Client: The target is a cupin domain-containing protein: MTRPAIGKLNIRKAFDQIDEHWSPHIAANVNGQDVRLAKIEGAFEWHHHDGVEEAFYVVKGAFTMRFRDRDVSLAEGDFIVVPAGVEHMPVADKECWIMMIENAGTLNTGAHENERTKRDLPTLKGAE

The starting binder is: QSEEEIYNAAKELADELEALGKGPNAVSQIRNALRAMDEGDLTPKQRRYQVKYLARLYDRGRAYLEQ

This is the structural model for those sequences.
């Protein structure tokens, strides 16, 4: 039986491996929760996740999380949890680097599958 | 260039790249940006920025036609 190696990933440097916006990459999996990194710019689409919460942490830059009833501004170091079933749309007016925490297998387009749904997410080098 | 011109040019580029099997990530980014303009109910400020961003995606995506 081989024990997994203990490795270190520098989160900020890991973004050098990401060259597409709205393309989540797996940094780690901890107890079934993915830690995912993404670069975002412009607006995504309105979506929600049934039965799944989604955490966002701003590593660099800023973005607005739009909810149907209000907007929440997020800047570097800010953290937010989007509850299950709540429609949201991230919008960035400059490139923003985010870290997300959510169940493995959560689709980027939420409860709906379409041509932009990302499956089989890339794993960042230095992550095991 | 007007919003409509940038929108149509980006849509045509995405269609062309997809038909050629080139730049699938560029196609995806352009189509995401177009859908947000169509369905995102963006504020005027957000929409102005989205058009600027779409123009940059268009410029970057055109490089794939030369491959």
């Amino acid at each position: 039986m081989t024990r997994p190696a203990i490795g270190k990933l520098n989160i900020r440097k890991a973004f050098d491996q990401i060259d597409e916006h709205w393309s989540p990459h797996i940094a780690a999996n901890v107890n079934g929760q993915d830690v995912r990194l993404a670069k975002i710019e412009g607006a995504f689409e309105w979506h929600h996740h049934d039965g799944v919460e989604e955490a966002f942490y701003v590593v660099k830059g800023a973005f607005t999380m739009r909810f149907r009833d209000r907007d929440v501004s997020l800047a570097e170091g800010d953290f937010i949890v989007v509850p299950a079933g709540v429609e949201h749309m991230p919008v960035a007016d400059k490139e923003c680097w985010i870290m997300m925490i959510e169940n493995a297998g959560t689709l980027n387009t939420g409860a709906h599958e379409n041509e932009r749904t990302k499956r089989d997410l890339p794993t960042l080098k230095g992550a095991e | 260039q007007s919003e409509e011109e940038i929108y149509n040019a980006a849509k045509e580029l995405a269609d062309e790249l997809e038909a050629l099997g080139k730049g699938p990530n560029a196609v995806s980014q352009i189509r995401n940006a177009l859908r947000a303009m169509d369905e995102g109910d963006l504020t005027p400020k957000q929409r102005r920025y989205q058009v600027k961003y779409l123009a940059r995606l268009y410029d970057r995506g055109r490089a794939y036609l030369e491959q």

Consultant: All structures and binding outcomes here are computed rather than measured.

Client: Should the binder's N25K, Y49I variant bind worse than the starting design?

Consultant: Yes, it is predicted to. Originally, Asn25 hydrogen-bonds to target Glu20, and Tyr49 to target Glu41 and the Asp93 backbone. Isoleucine cannot make those bonds, but the variant has no reliable pose, so the cause is uncertain. The start remains the parent, which only an improvement replaces.

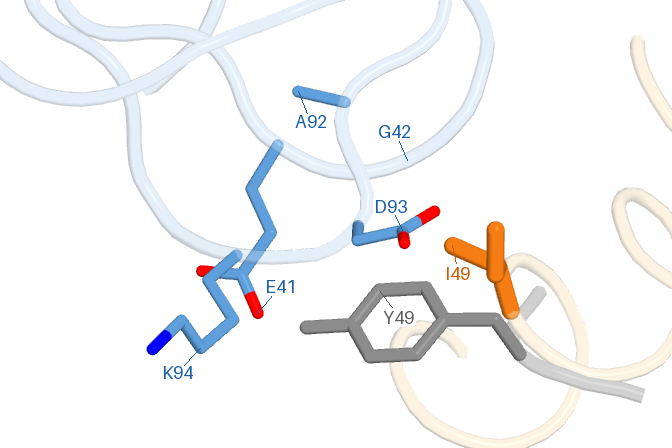
Y49I near target Glu41 and Asp93, with the old side chain gray, the new one orange and target residues blue. The close-ups each come from a single predicted structure, whose polar contacts are dashed; some don't hold up in repeat predictions, and the text doesn't count them.

Client: If the parent acquires Q29M and Y49I, which way does binding move?

Consultant: Downward, most likely. Besides Tyr49, this removes Gln29, which lies against target Glu20 and bonds to the His21 backbone. The replacements cannot be placed confidently.

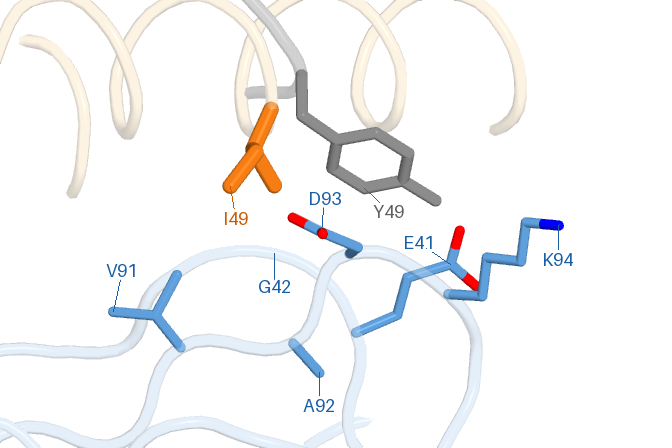
Y49I near target Glu41, Val91 and Asp93.

Client: Do N25E, R31V and R35E make a weaker binder?

Consultant: Yes, weaker in the prediction. Position 35 trades a salt bridge with target Glu45 for one with Arg116, but sits near the like-charged Glu115. Position 25 loses its hydrogen bond to target Glu20, while 31 has no steady contact either way. Placing acids beside acids may be the cost.

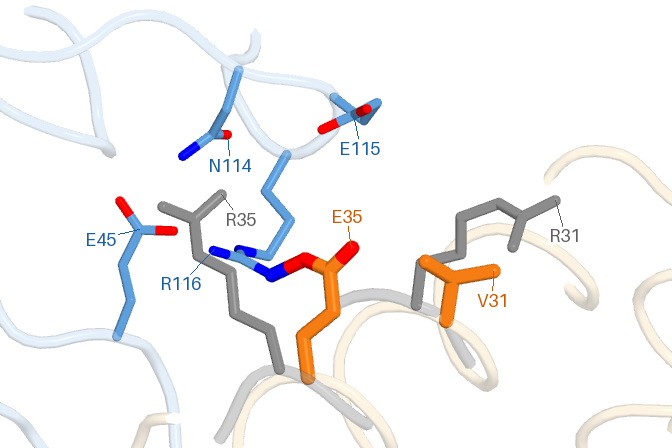
R35E and R31V with target Glu45, Glu115 and Arg116.

Client: Does the G40F, L42F, T43E variant lose or gain affinity?

Consultant: It loses a great deal of predicted affinity. The parent's Gly40 backbone bonds to target Trp46 and Arg66, while Leu42 and Thr43 only graze the target. Bulky rings may disrupt this binder loop, though no dependable pose confirms it.

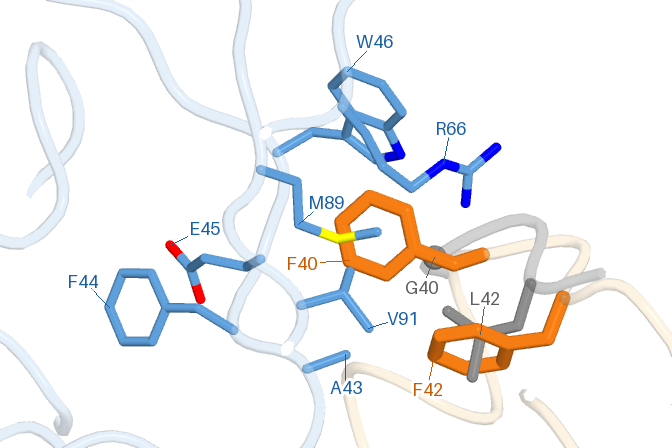
G40F and L42F overlaid on the parent's pose, near target Trp46, Arg66 and Met89.

Client: Do Q29R and Q46E raise, lower or preserve binding?

Consultant: They lower modelled binding. Both glutamines make hydrogen bonds, Gln29 to the target's His21 backbone and Gln46 to its Arg66. What the charged replacements touch is unresolved.

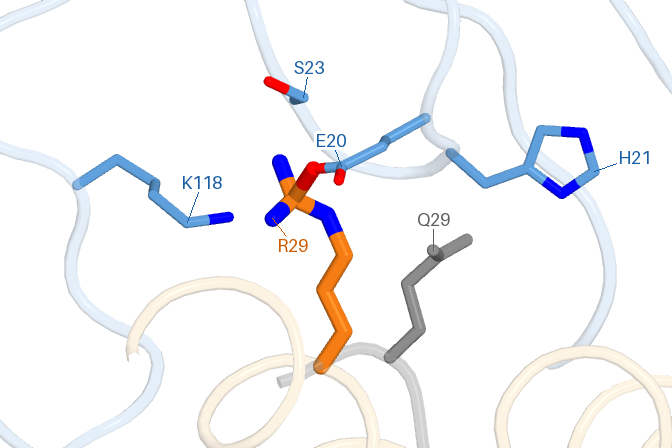
Q29R near target Glu20 and His21.

Client: Should D38E with Y49I bind worse than the parent?

Consultant: Yes, worse is expected. Binder Asp38 has no steady target contact, which points toward the loss of Tyr49 in this parent, but there is no trustworthy pose to check.

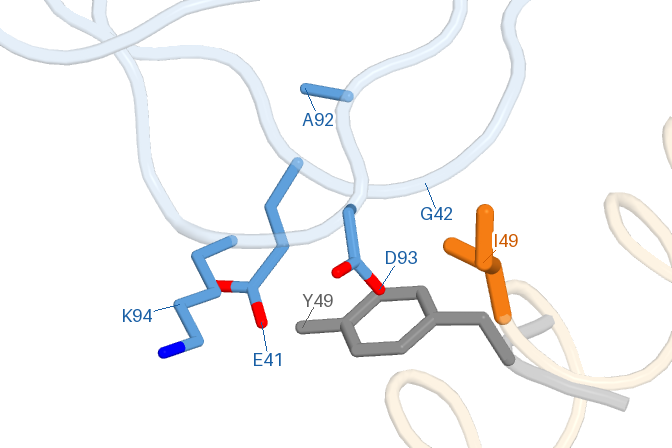
Y49I near target Glu41, Ala92 and Asp93.

Client: Suppose the parent takes S28Q, Q29E and K45M. Where does binding go?

Consultant: Probably down. Binder Ser28 and Lys45 hardly reach the target, whereas Gln29 rests on target Glu20. An acid there might be repelled, although the variant's placement is uncertain.

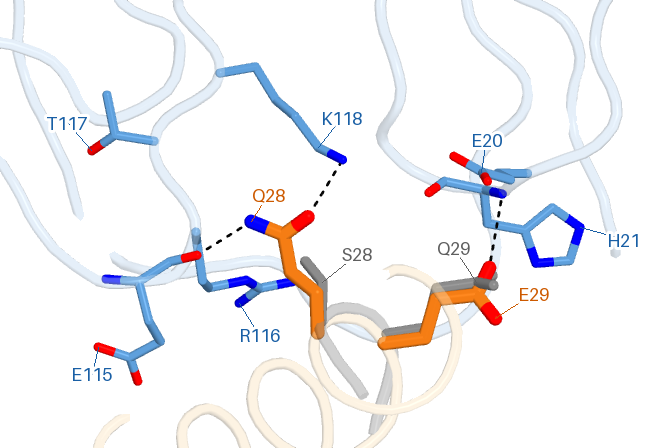
Q29E and S28Q with target Glu20, His21 and Arg116.

Client: Do N25K, A36V and Q46F weaken the binder?

Consultant: No, it is predicted to be far stronger, and becomes the parent. Phe46, on helix 3, gives up a hydrogen bond to target Arg66 but spreads across Thr64, Arg66, Asp71 and Val91. Val36 keeps the contact with target Ala43, and Lys25 only brushes target Glu20. Binder Tyr49 shifts from target Glu41 toward Val91 and Ala92, binder Lys52 gains a salt bridge to target Asp93, and binder Gly40 loses its bond to target Arg66. Added nonpolar packing plausibly helps, but no substitution is isolated.

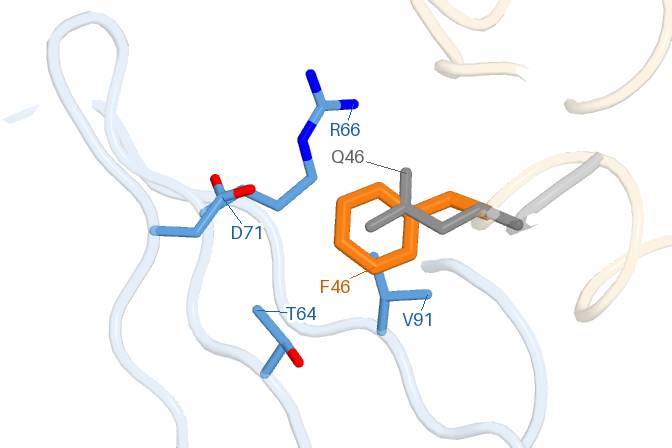
Q46F near target Thr64, Arg66, Asp71 and Val91.

Client: Is affinity lost or gained with K25M and Y53R?

Consultant: Much is lost, by prediction, and no convincing pose emerges. Lys25 makes little contact, but Tyr53 hydrogen-bonds to target His21 and lies against His21, Glu41 and Gly42. Losing that ring is the likelier cause.

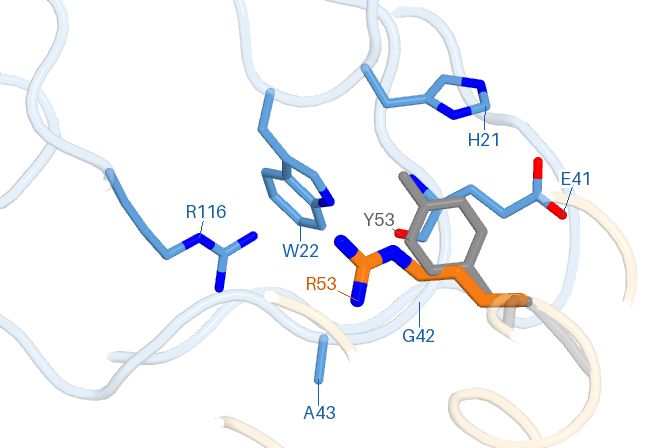
Y53R overlaid on the parent's pose, near target His21, Glu41 and Gly42.

Client: Indicate whether F46M with Q50Y raises, lowers or preserves binding.

Consultant: It sharply lowers computed binding. The binder gives up the Phe46 ring and Gln50, which bonds to the target's Ala43 backbone. Tyrosine may be too bulky there, but the new contacts are unknown.

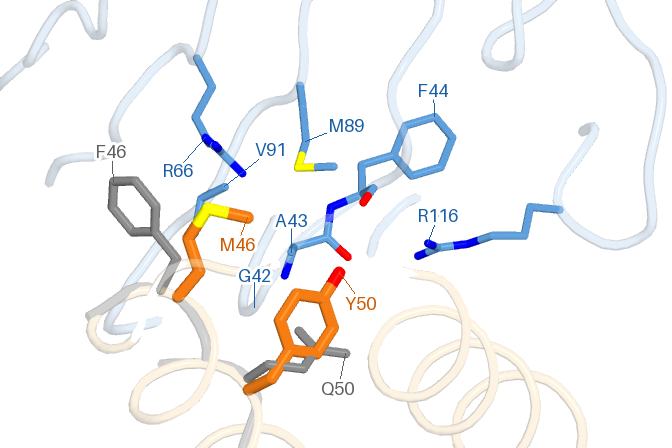
F46M and Q50Y overlaid on the parent's pose, near target Ala43, Arg66 and Val91.

Client: Should the Y49I, K52R variant bind worse?

Consultant: No, it is predicted to bind better, and is the new parent. Ile49 keeps contact with target Val91 and Asp93, Arg52 retains the salt bridge to that aspartate, and Lys25 settles against target Glu20. Y49I appears in three earlier losses, but in the outgoing parent Tyr49 already lacks its bond to target Glu41, perhaps making it dispensable. K52R may also contribute.

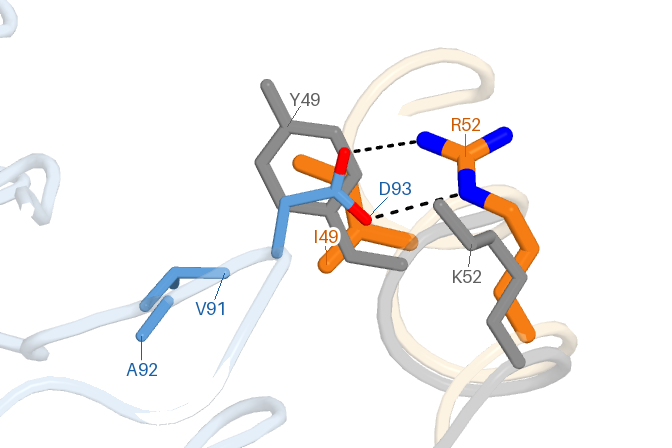
Y49I and K52R near target Val91, Ala92 and Asp93.

Client: With R35E and R56Q added, which direction would binding move?

Consultant: Downward, the predictions suggest. Position 35 goes from slight contact to a salt bridge with target Arg116. However, Arg56's salt bridge to target Glu41 and bond to the Asp93 backbone give way to a Gln56 hydrogen bond with that glutamate, possibly outweighing the gain.

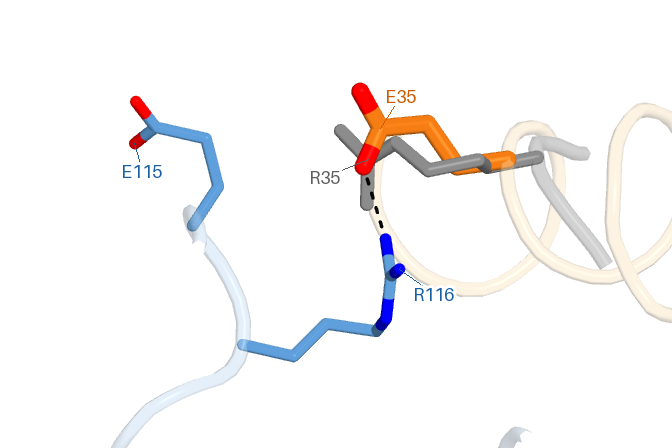
R35E near target Glu115 and Arg116.

Client: Is the binder weaker with N32Q, D41L and R60D?

Consultant: Yes, as modelled. Gln32 adds contact with target Trp22, but Leu41 exchanges a salt bridge with target Arg68 for packing against Trp46. Position 60 loses a faint touch on target His21. The missing bridge may matter most.

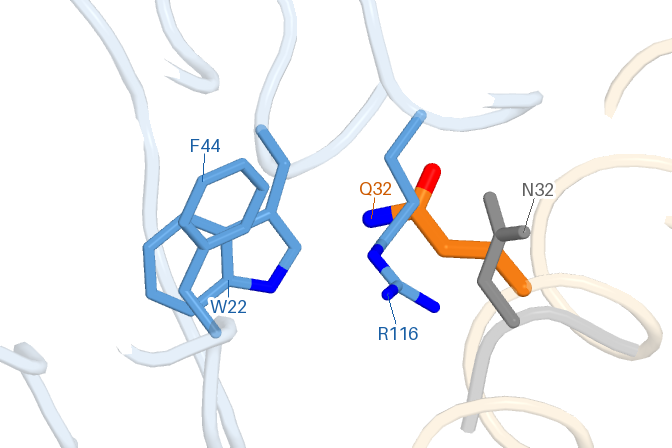
N32Q near target Trp22, Phe44 and Arg116.

Client: Does the Q29M, F46V variant lose or gain affinity?

Consultant: It gains predicted affinity and becomes the parent. Met29 replaces hydrogen bonds to target His21 with packing, still touching Glu20. Val46 covers less than phenylalanine but holds target Arg66 and Val91. Binder Lys25, Ser28 and Glu39 gain contacts with target Asp19, Glu20 and Arg116, respectively. Helix 2 may sit better, through either substitution or both.

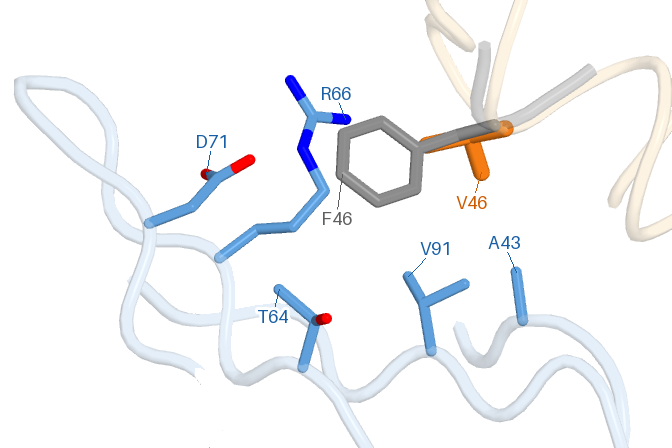
F46V near target Arg66 and Val91.

Client: Do R35K, D41V and I49M raise, lower or preserve binding?

Consultant: They are expected to lower it. Lys35 keeps this parent's salt bridge to target Glu115, and Met49 touches more of the target than isoleucine does. Val41, though, cannot pair with target Arg68, again suggesting that the binder's aspartate matters.

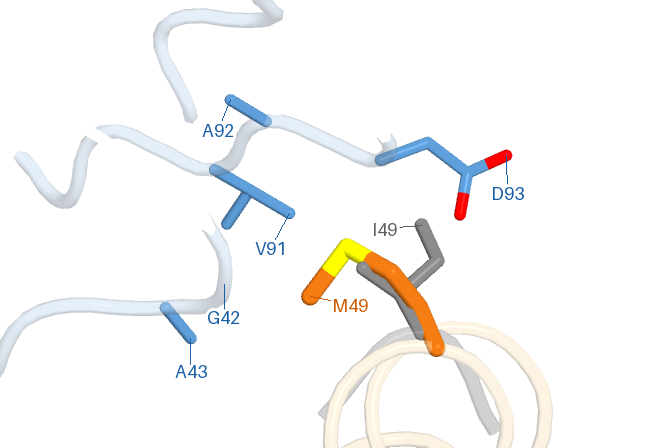
I49M near target Gly42, Ala43, Val91 and Asp93.

Client: Should R52E with R60Q bind worse than the parent?

Consultant: No, the prediction is about the same, so the parent stays. Arg52's salt bridge to target Asp93 disappears, as does Arg60's glancing contact with target His21. Apparently that bridge is expendable.

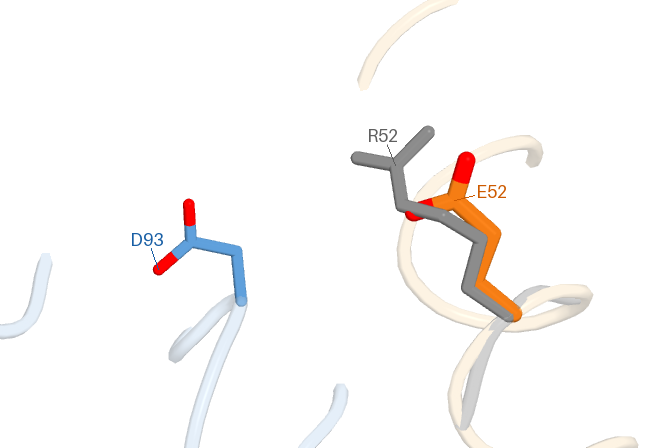
R52E with target Asp93.

Client: If the parent acquires N32L, D41M and L42S, where does binding go?

Consultant: Down, in the prediction. Position 32 still rests on target Arg116. Ser42 swaps packing against target Met89 for a hydrogen bond to Arg66, and Met41 loses the bridge to target Arg68. Either loop change could be responsible.

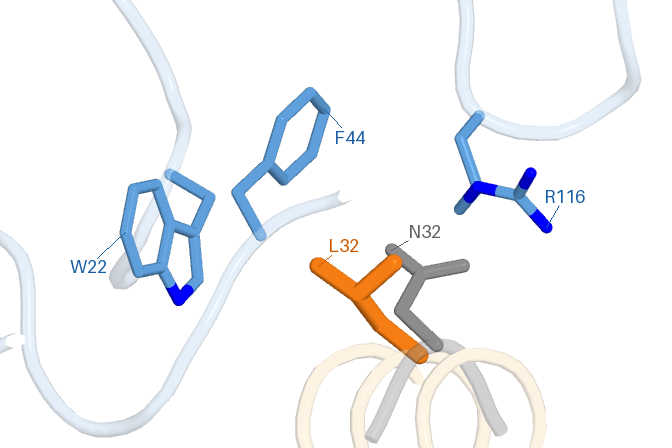
N32L near target Trp22, Phe44 and Arg116.

Client: Do K25R, Q50M and R56N make a weaker binder?

Consultant: Yes, far weaker as computed. Arg25 preserves a salt bridge to target Asp19, but Met50 cannot bond to the target's Ala43 backbone, and Asn56 scarcely reaches target Glu41. Binder Tyr53 also stops packing against target His21. Helix 3 seems to lose its polar anchors.

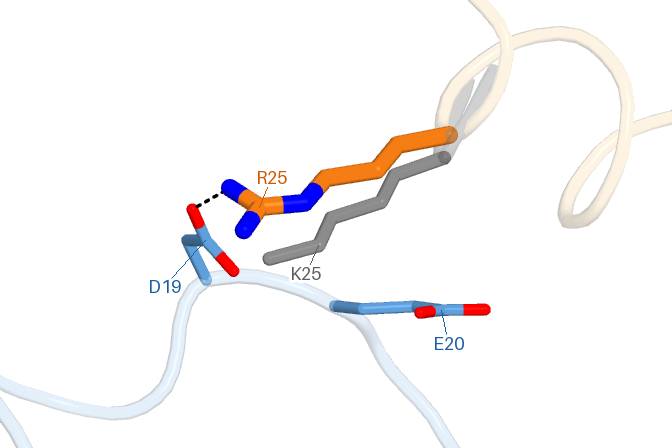
K25R near target Asp19 and Glu20.

Client: Which design is best overall?

Consultant: The one carrying N25K, Q29M, A36V, Q46V, Y49I and K52R. It is predicted to bind far better than the start, with a confidently modelled interface: QSEEEIYNAAKELADELEALGKGPKAVSMIRNALRVMDEGDLTPKVRRIQVRYLARLYDRGRAYLEQ

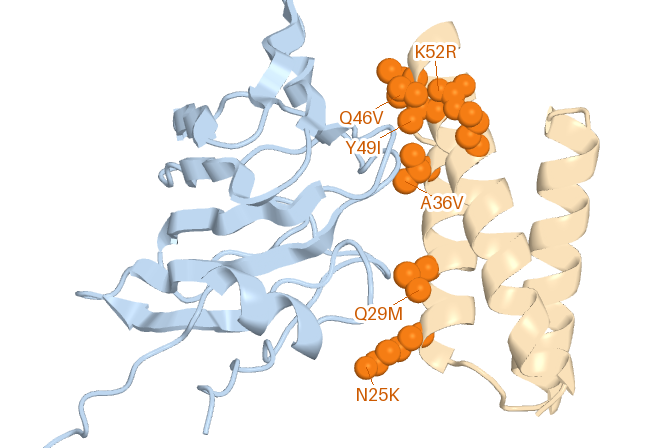
The final complex, with the target pale blue, the binder pale orange and side chains that differ from the start as orange spheres.

Client: What does this target want from a binder?

Consultant: Since substitutions always come in groups, individual roles are inferred. The predictions favor nonpolar side chains of modest size: Met29 against target Glu20 and His21, Val36 against target Ala43, and Val46 and Ile49 around target Val91. They also favor keeping specific polar partners: Asp41 for target Arg68, Gln50 for the target's Ala43 backbone, aromatic Tyr53 for target His21, and Arg56 for target Glu41. Lys25 suits the target's acidic Asp19 and Glu20, while binder positions 52 and 60 appear tolerant.

They disfavor acids at binder positions 25, 29 and 35, bulky rings at 40 and 42, and trading the polar anchors for extra packing.